Interviewer: A tryptophan stands out among the strand residues of this site on the phage ABA sandwich domain-containing protein from Gemmata.

The target sequence is: MTPLAQTALDFARECLKWRKAEFSGTSHTELMWFNAPGGIRFLRFGDLSAVMSAVREWCDRTGCRIEMHYSPDQNGFGVLCEGVDTWDADPCHALLEACVEASRKLKIA

The starting minibinder, 74 residues long, is: MDFEEFRRRFDAAKTDDEAIDVIAEFLKELMRIAREQGFFTEEEERQLREAAEAANKLADPDAAEKVYDKLFPQ

This is the structural model for those sequences.
């Protein structure tokens, strides 16, 4: 499992409180979860629009603020969430990692 | 089972439990293909979402969990 896929799994479980599917079979771009009683859910973690929608939902639920910037001299995205600062060339990874680490730091249930 | 057959069998289901079985059978096939291919195509991802949404719309409040349990037996 790639680092991005592992971070996406951590985000779904720890931030969104989704049940893990055993295996989705995606080529690093999507995990399938079941969020009973909330139904069957997906995270297309290689798709920035899908990632931003999921992150927005988590922020709306928790009240956390999140900011992202691009730095051409670092060729990457920086994300700040509740004092956690992450950086990655892939904005999906930077966003998801910031949420996971912020959730752990604040012990959000 | 391909997507057109899934739709036909799902539309023909007379109970939520029948619909759940159809959905689970279809999702098992998509997941088997993905494990062998190593990915989903865009069309397969769309079909996966449509099948999952069908489960989410069933009247049985436990439908999604029942589908899950059929996909990942203990």
């Amino acid at each position: 499992m790639t680092p991005l896929a592992q971070t996406a799994l951590d985000f779904a479980r720890e931030c969104l409180k989704w049940r893990k599917a055993e295996f989705s079979g995606t080529s690093h771009t999507e995990l399938m979860w079941f969020n009973a009683p909330g139904g069957i859910r997906f995270l297309r973690f290689g798709d920035l629009s899908a990632v931003m929608s999921a992150v927005r939902e988590w922020c709306d639920r928790t009240g956390c603020r999140i900011e992202m910037h691009y730095s051409p001299d670092q060729n990457g995205f920086g994300v700040l969430c509740e004092g956690v600062d992450t950086w990655d060339a892939d904005p999906c990874h930077a966003l998801l990692e910031a949420c996971v680490e912020a959730s752990r730091k604040l012990k959000i249930a | 089972m391909d997507f057109e057959e899934f739709r036909r069998r799902f539309d023909a289901a007379k109970t939520d439990d029948e619909a759940i079985d159809v959905i689970a059978e279809f999702l098992k096939e998509l997941m088997r293909i993905a494990r062998e291919q190593g990915f989903f195509t865009e069309e397969e991802e769309r079909q996966l979402r449509e099948a999952a949404e069908a489960a989410n719309k069933l009247a049985d409040p436990d439908a999604a969990e029942k589908v899950y349990d059929k996909l990942f037996p203990q």

How is each mutant judged?

Designer: Against the baseline, meaning the best design so far. Structures and outcomes alike are computed rather than measured, with each edit's effect inferred from how favorable the predicted interface looks.

Interviewer: What does Arg49Ser do in the binder's third helix?

Designer: It ranks about level, so the baseline stays. Arg49 sits near another positive charge, target Arg44, while serine makes no consistent contact. Removing that apparent repulsion is not enough by itself.

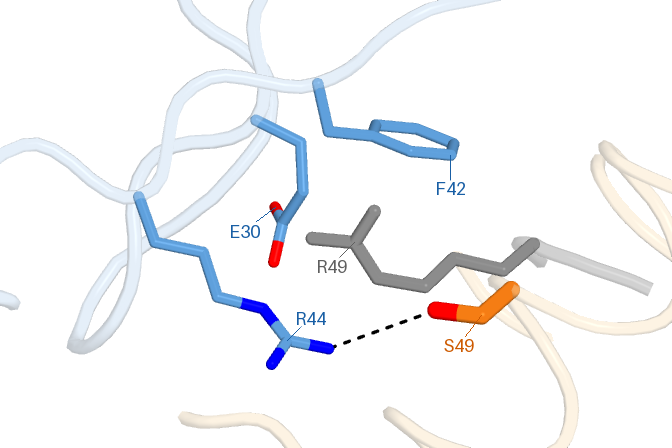
Arg49Ser, with the old side chain in gray, the new one in orange, and target Glu30, Phe42 and Arg44 in blue. Only one of the repeated predictions is pictured each time, with dashes for its possible hydrogen bonds; the description keeps to bonds found in a majority of the models.

Interviewer: And Ala64Phe, in the fourth helix?

Designer: That mutant is a poorer predicted binder. Alanine rests against target Gly39 and Ile40, and with phenylalanine the binder cannot be placed reliably. The ring probably needs more room than this spot offers.

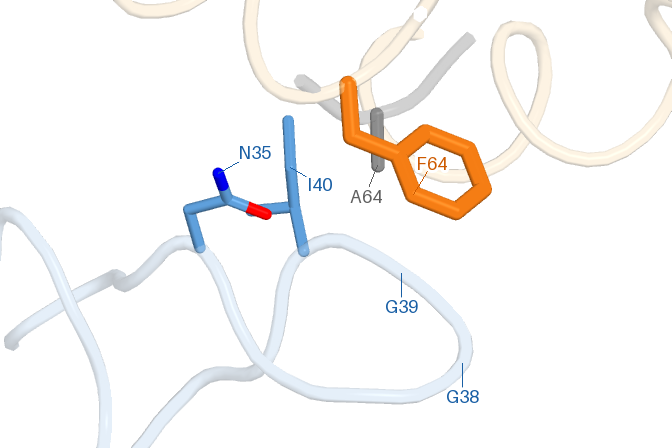
Ala64Phe beside target Asn35, Gly38, Gly39 and Ile40.

Interviewer: What about Asn56Gln, in the third helix?

Designer: It ranks lower. Asparagine lies against target Gly39 and hydrogen-bonds to the backbone of target Ile40, whereas the mutant's placement is uncertain. Glutamine offers the same amide, but its extra carbon may carry that group out of position.

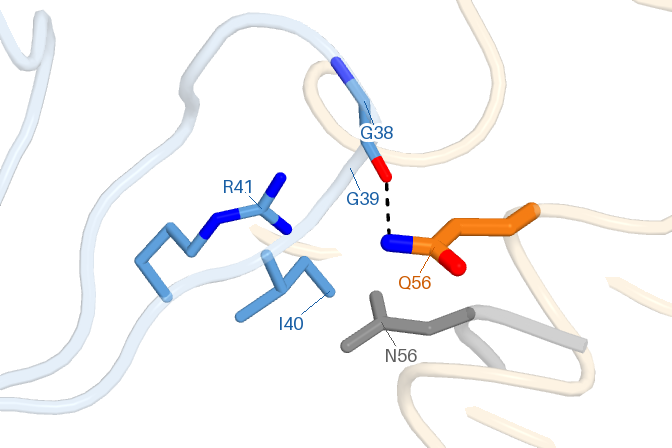
Asn56Gln with target Gly39, Ile40 and Arg41.

Interviewer: One turn earlier, how does Ala52Lys fare?

Designer: It is expected to reduce affinity. Alanine tucks against target Ile40 and Phe42, and lysine leaves no dependable model of the complex. A long, charged side chain plausibly fits badly against that hydrophobic pair.

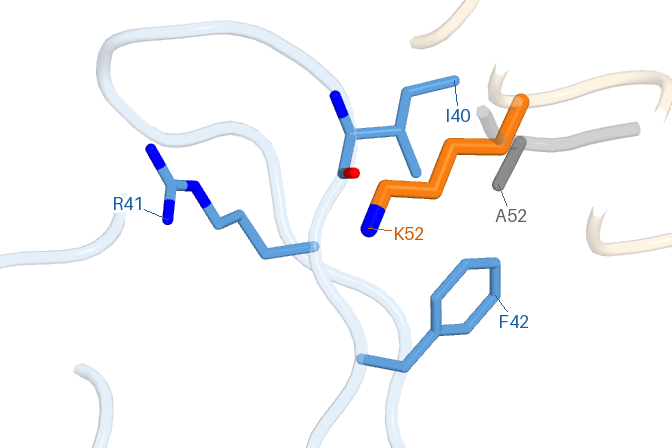
Ala52Lys facing target Ile40, Arg41 and Phe42.

Interviewer: What happens with Tyr68Trp, in the fourth helix?

Designer: It comes out ahead in the prediction and becomes the baseline. Tyrosine touches target Lys20 and Phe34, hydrogen-bonding to the Lys20 backbone. Tryptophan instead spreads across target Ala21, Glu22, Trp33, Phe34 and Asn35, and binder Phe72 also reaches Trp33. The broader packing seems to outweigh losing both that hydrogen bond and the salt bridge from binder Glu65 to target Arg19.

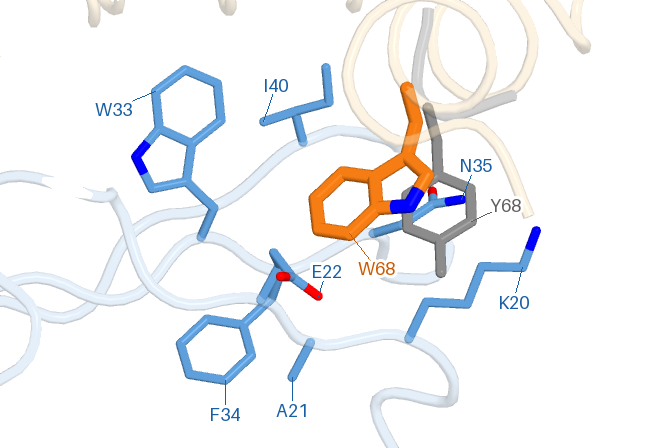
Tyr68Trp among target Lys20, Glu22, Trp33, Phe34 and Asn35.

Interviewer: How about the loop edit Gly38Ser together with Ala64Tyr?

Designer: The pair ranks far lower. In the baseline, binder Gly38 grazes target Thr26 and binder Ala64 meets target Gly39; the mutant has no clear docking position. Crowding at 64 would agree with the phenylalanine result, but serine may contribute too.

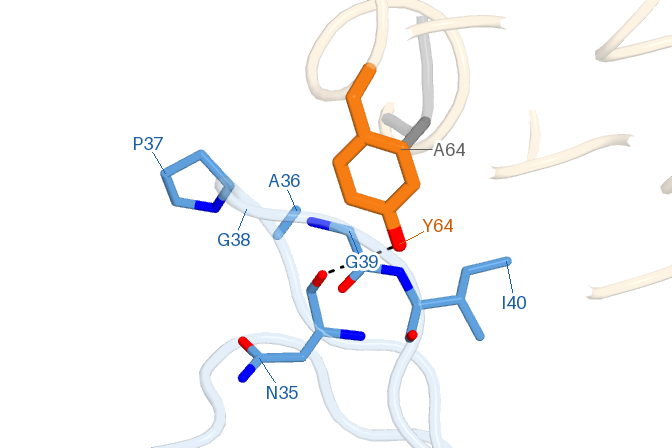
Ala64Tyr near the target stretch from Asn35 to Ile40.

Interviewer: And Phe40Tyr, in that same loop, with Arg49Glu?

Designer: This is a better predicted binder, and both edits carry forward. Phenylalanine only brushes target Ser24, while tyrosine hydrogen-bonds to its backbone and lies against it and Gly25. Binder Glu49 keeps the contact with target Phe42 that arginine has in this baseline, adding a salt bridge to target Arg44. Either new polar link could help, but the binder also shifts, loosening several contacts with target Trp33, so the credit stays unassigned.

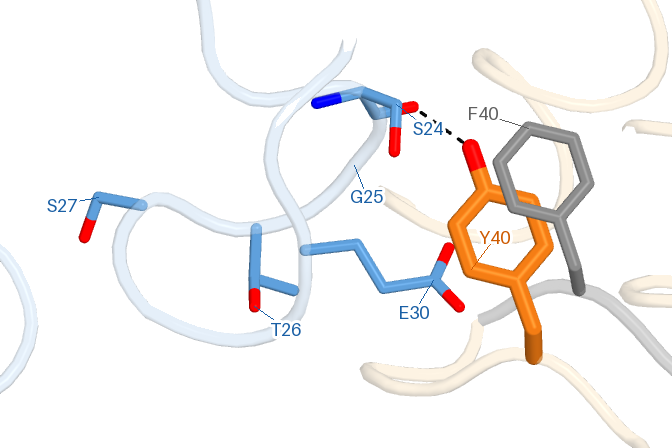
Phe40Tyr alongside target Ser24, Gly25 and Thr26.

Interviewer: What comes of Trp68Met with Phe72Ile, just past the fourth helix?

Designer: They come out behind in the prediction. Tryptophan spans target residues 20 to 22 and 32 to 34, whereas methionine meets Trp33, Asn35 and Ile40. Binder Phe72 rests on target Glu22 and Met32, but isoleucine only skims the surface. The binder moves, and its Tyr40 hydrogen bond disappears. Flat aromatic rings may cover these strands more effectively.

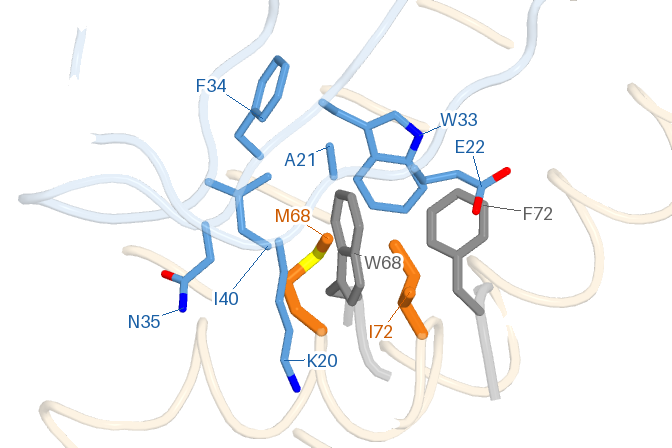
Trp68Met and Phe72Ile with target Lys20, Glu22, Trp33, Asn35 and Ile40.

Interviewer: What about Leu48Tyr in the third helix and Glu65Ile in the fourth?

Designer: They are expected to reduce affinity sharply. Leucine contacts target Phe42, while glutamate pairs with target Arg19 and Lys20 and touches Phe34. No trustworthy arrangement emerges for the mutant. Added bulk, lost charge pairing or both could be responsible.

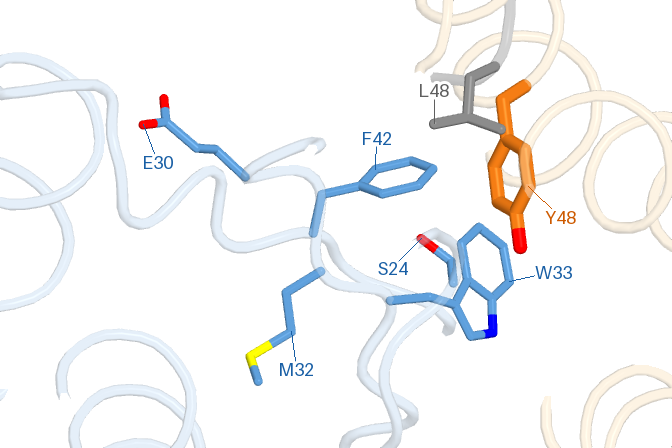
Leu48Tyr near target Met32, Trp33 and Phe42.

Interviewer: How do Leu27Met and Ala34Glu, in the second helix, fare alongside Phe39Gly and Glu49Tyr?

Designer: The mutant ranks higher, and all four join the baseline. Met27 reaches target Trp33, where leucine has no lasting contact. Glu34 turns alanine's faint touch on target Thr26 into a hydrogen bond, while glycine in the binder's loop gives up a similarly faint touch. Tyr49 stays on target Phe42 but loses the Arg44 salt bridge. The binder shifts, bringing its Met31 and Leu48 onto target Trp33. Enclosing that ring may explain the gain, though no edit is isolated.

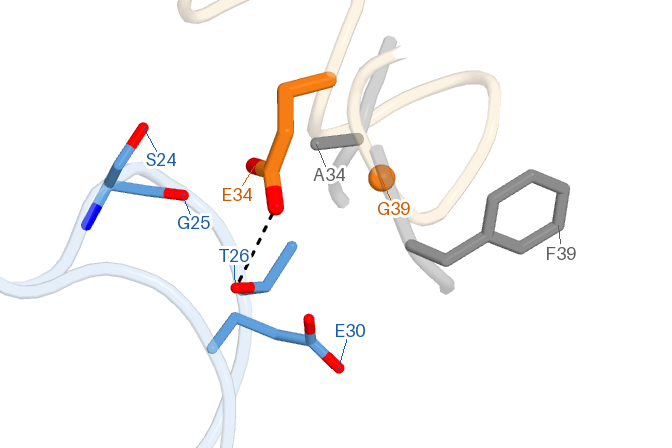
Ala34Glu and Phe39Gly beside target Ser24, Gly25, Thr26 and Glu30.

Interviewer: And Asn56Leu with Glu65Leu?

Designer: That is a far poorer predicted binder. Asparagine hydrogen-bonds to the target Ile40 backbone, and glutamate engages target Arg19 and Asn35. Leucine side chains can make none of these polar links, which may be why the mutant finds no convincing position.

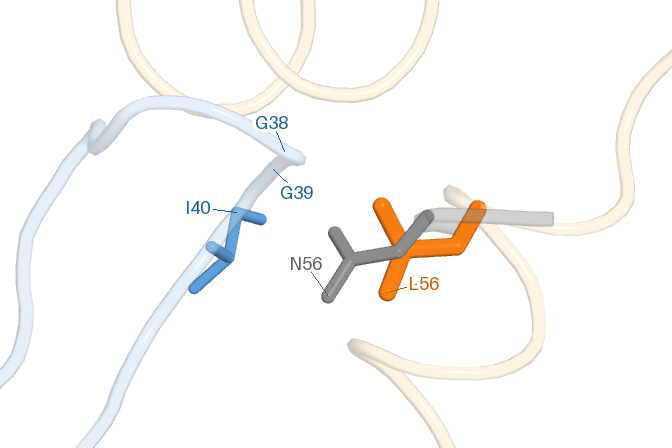
Asn56Leu next to target Gly38, Gly39 and Ile40.

Interviewer: What of Phe3Tyr in the first helix, with Glu45Val in the third?

Designer: They are expected to enhance affinity, and both are kept. Position 3 has no stable target contact either way. Valine trades glutamate's salt bridge with target Arg44 for packing against it, and binder Glu42 takes over the charge pairing. Binder Leu48 gains target Leu31, although binder Trp68 loses some contacts. The rearrangement around Arg44 looks the likelier cause, but the edits are not separated.

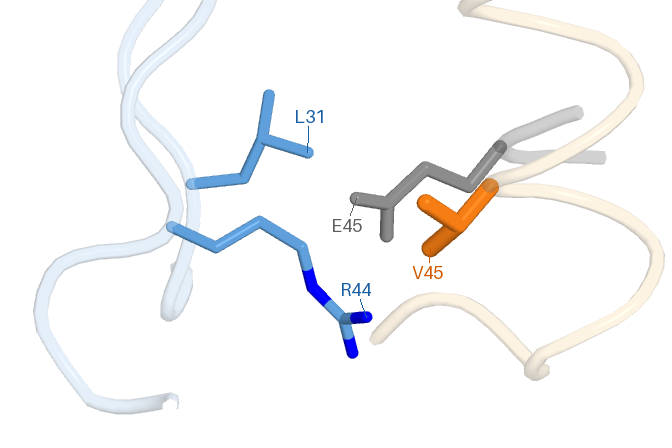
Glu45Val with target Leu31 and Arg44.

Interviewer: How does Glu34Thr do with Asn56Met?

Designer: The combination ranks lower. Binder Glu34 has no persistent contact in this baseline, and threonine scarcely reaches target Thr26. Methionine still touches target Gly39 but loses asparagine's hydrogen bond to the Ile40 backbone. That loss may matter more than a new bond from binder Tyr40 to target Trp33.

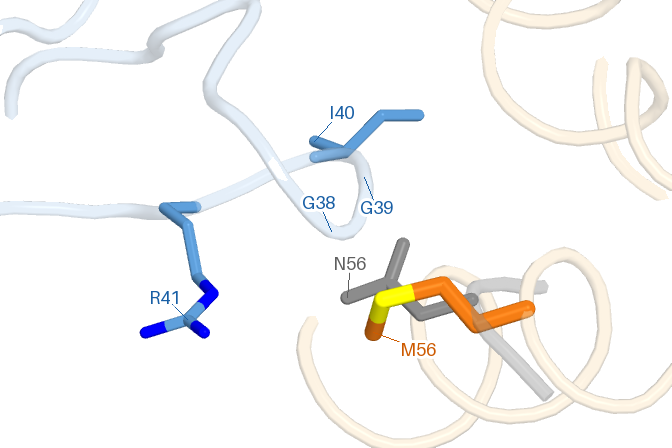
Asn56Met beside target Gly39, Ile40 and Arg41.

Interviewer: What does Met31Lys do, in the second helix?

Designer: It gives a better predicted binder and a new baseline. Both side chains lie against target Trp33. Elsewhere, binder Glu34 gains a hydrogen bond to target Ser27, and binder Gly38 bonds backbone to backbone with target His28. Lysine can offer an aromatic ring both a hydrocarbon chain and a favorable positive charge, though the benefit may instead come through those loop contacts.

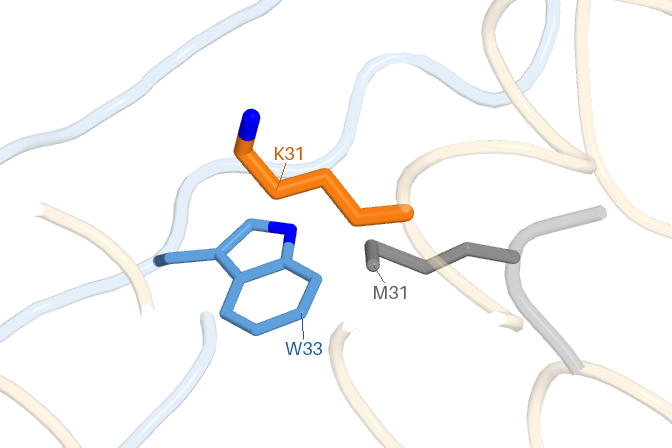
Met31Lys with target Trp33.

Interviewer: And Gly38Thr with Glu65His?

Designer: They come out behind in the prediction. Threonine touches target His28 without glycine's backbone hydrogen bonds, and binder Glu34 lets go of target Ser27. Histidine hardly meets target Asn35, losing glutamate's hydrogen bond there and its salt bridge to Arg19. Either set of losses could account for the result.

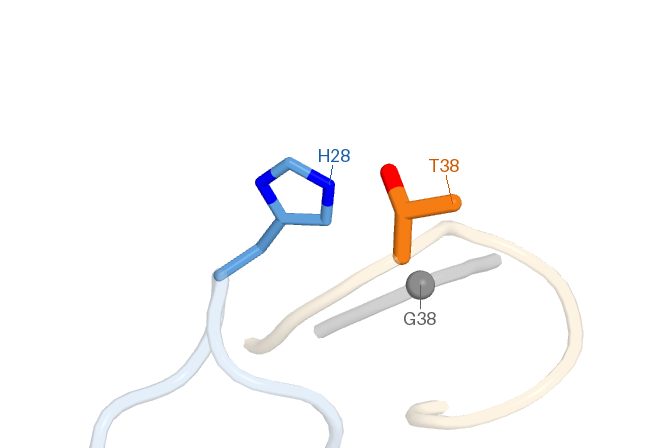
Gly38Thr next to target His28.

Interviewer: What happens with Gly39Thr and Ala64Thr?

Designer: This mutant is a poorer predicted binder. Binder position 39 loses its light touch on target Ser27, His28 and Thr29, while position 64 still meets target Gly39. Binder Met27 also parts from target Ile40, and binder Glu34 from Ser27. Branched side chains in place of small ones may disturb the wider fit.

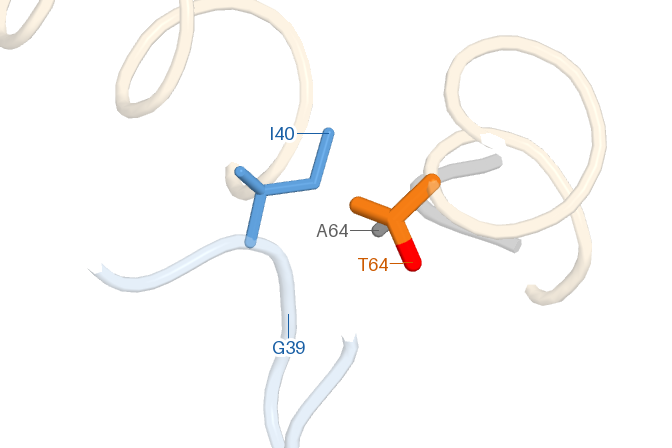
Ala64Thr facing target Gly39 and Ile40.

Interviewer: How about Gln37Leu in the second helix, with Glu42Asp in the third?

Designer: They rank much lower. Glutamine's marginal contact with target His28 vanishes with leucine, and aspartate, though shorter than glutamate, keeps the salt bridge to target Arg44. The contacts do not explain so large a drop.

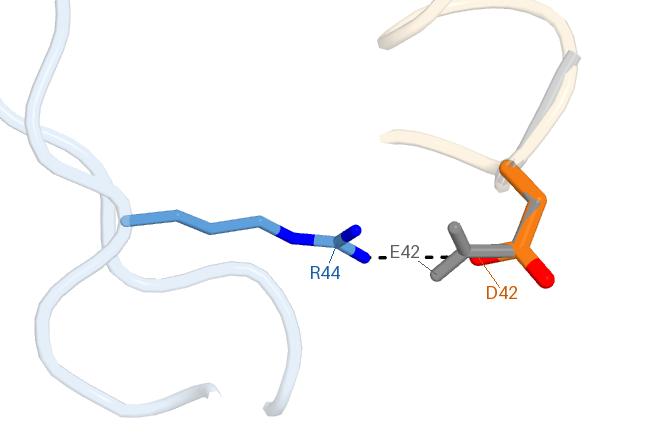
Glu42Asp beside target Arg44.

Interviewer: And Leu71Phe, in the fourth helix?

Designer: It is expected to reduce affinity greatly. Both residues contact target Trp33, but with phenylalanine, binder Trp68 loses target Lys20 and Glu22. The larger, stiffer side chain may displace its neighbor.

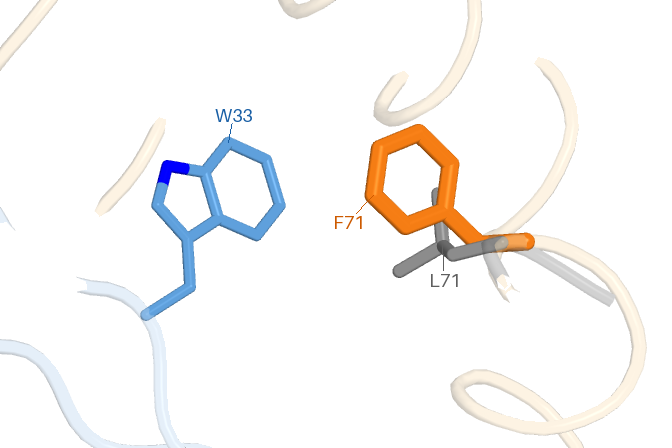
Leu71Phe alongside target Trp33.

Interviewer: What does Glu34Lys do?

Designer: It comes out behind in the prediction. Glutamate rests on and hydrogen-bonds to target Ser27, whereas lysine merely brushes target Gly25 and Thr26. The bond between the backbones of binder Gly38 and target His28 also goes, suggesting that glutamate helps hold the two loops together.

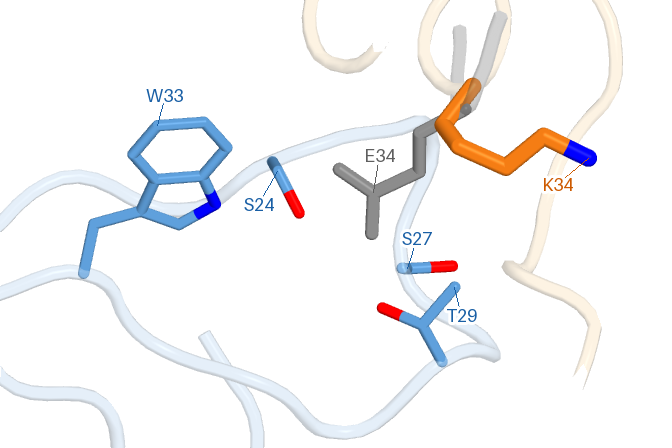
Glu34Lys with target Ser24, Ser27, Thr29 and Trp33.

Interviewer: Which design is best overall?

Designer: The baseline carrying Phe3Tyr, Leu27Met, Met31Lys, Ala34Glu, Phe39Gly, Phe40Tyr, Glu45Val, Arg49Tyr and Tyr68Trp. It ranks far higher than the start, and its interface is predicted with confidence.

Its sequence is: MDYEEFRRRFDAAKTDDEAIDVIAEFMKELKRIEREQGGYTEEEVRQLYEAAEAANKLADPDAAEKVWDKLFPQ

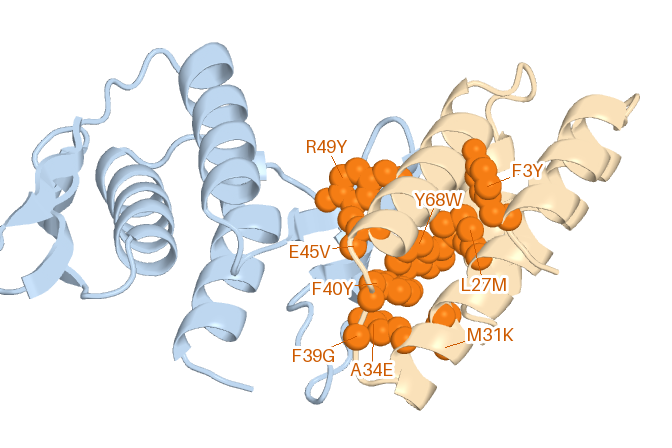
The whole final complex, with the target in pale blue, the binder in pale orange, and side chains that differ from the start as orange spheres.

Interviewer: So what does this target want from a binder?

Designer: The predictions favor surrounding target Trp33, here with binder Met27, Lys31, Leu48, Trp68, Leu71 and Phe72. Single edits support a broad tryptophan at 68, lysine at 31, and leucine over phenylalanine at 71. Along target Gly39, Ile40 and Phe42, they favor small alanines at binder positions 52 and 64, hydrophobic contact from Tyr49 and Val67, and asparagine at 56 to reach the target backbone.

Around that core, the favored contacts are largely polar. Binder Glu34 and the backbones of Gly38 and Tyr40 hydrogen-bond to the target loop from Ser27 to Thr29. Binder Glu42 pairs with target Arg44, with Val45 alongside, and binder Glu65 pairs with target Arg19, although the evidence for these three comes from combined edits.

The predictions argue against bulk at binder positions 52 and 64, a longer or nonpolar side chain at 56, and lysine at 34. More tentatively, they also discourage replacing the binder's loop glycines or giving up its negative charge at 65.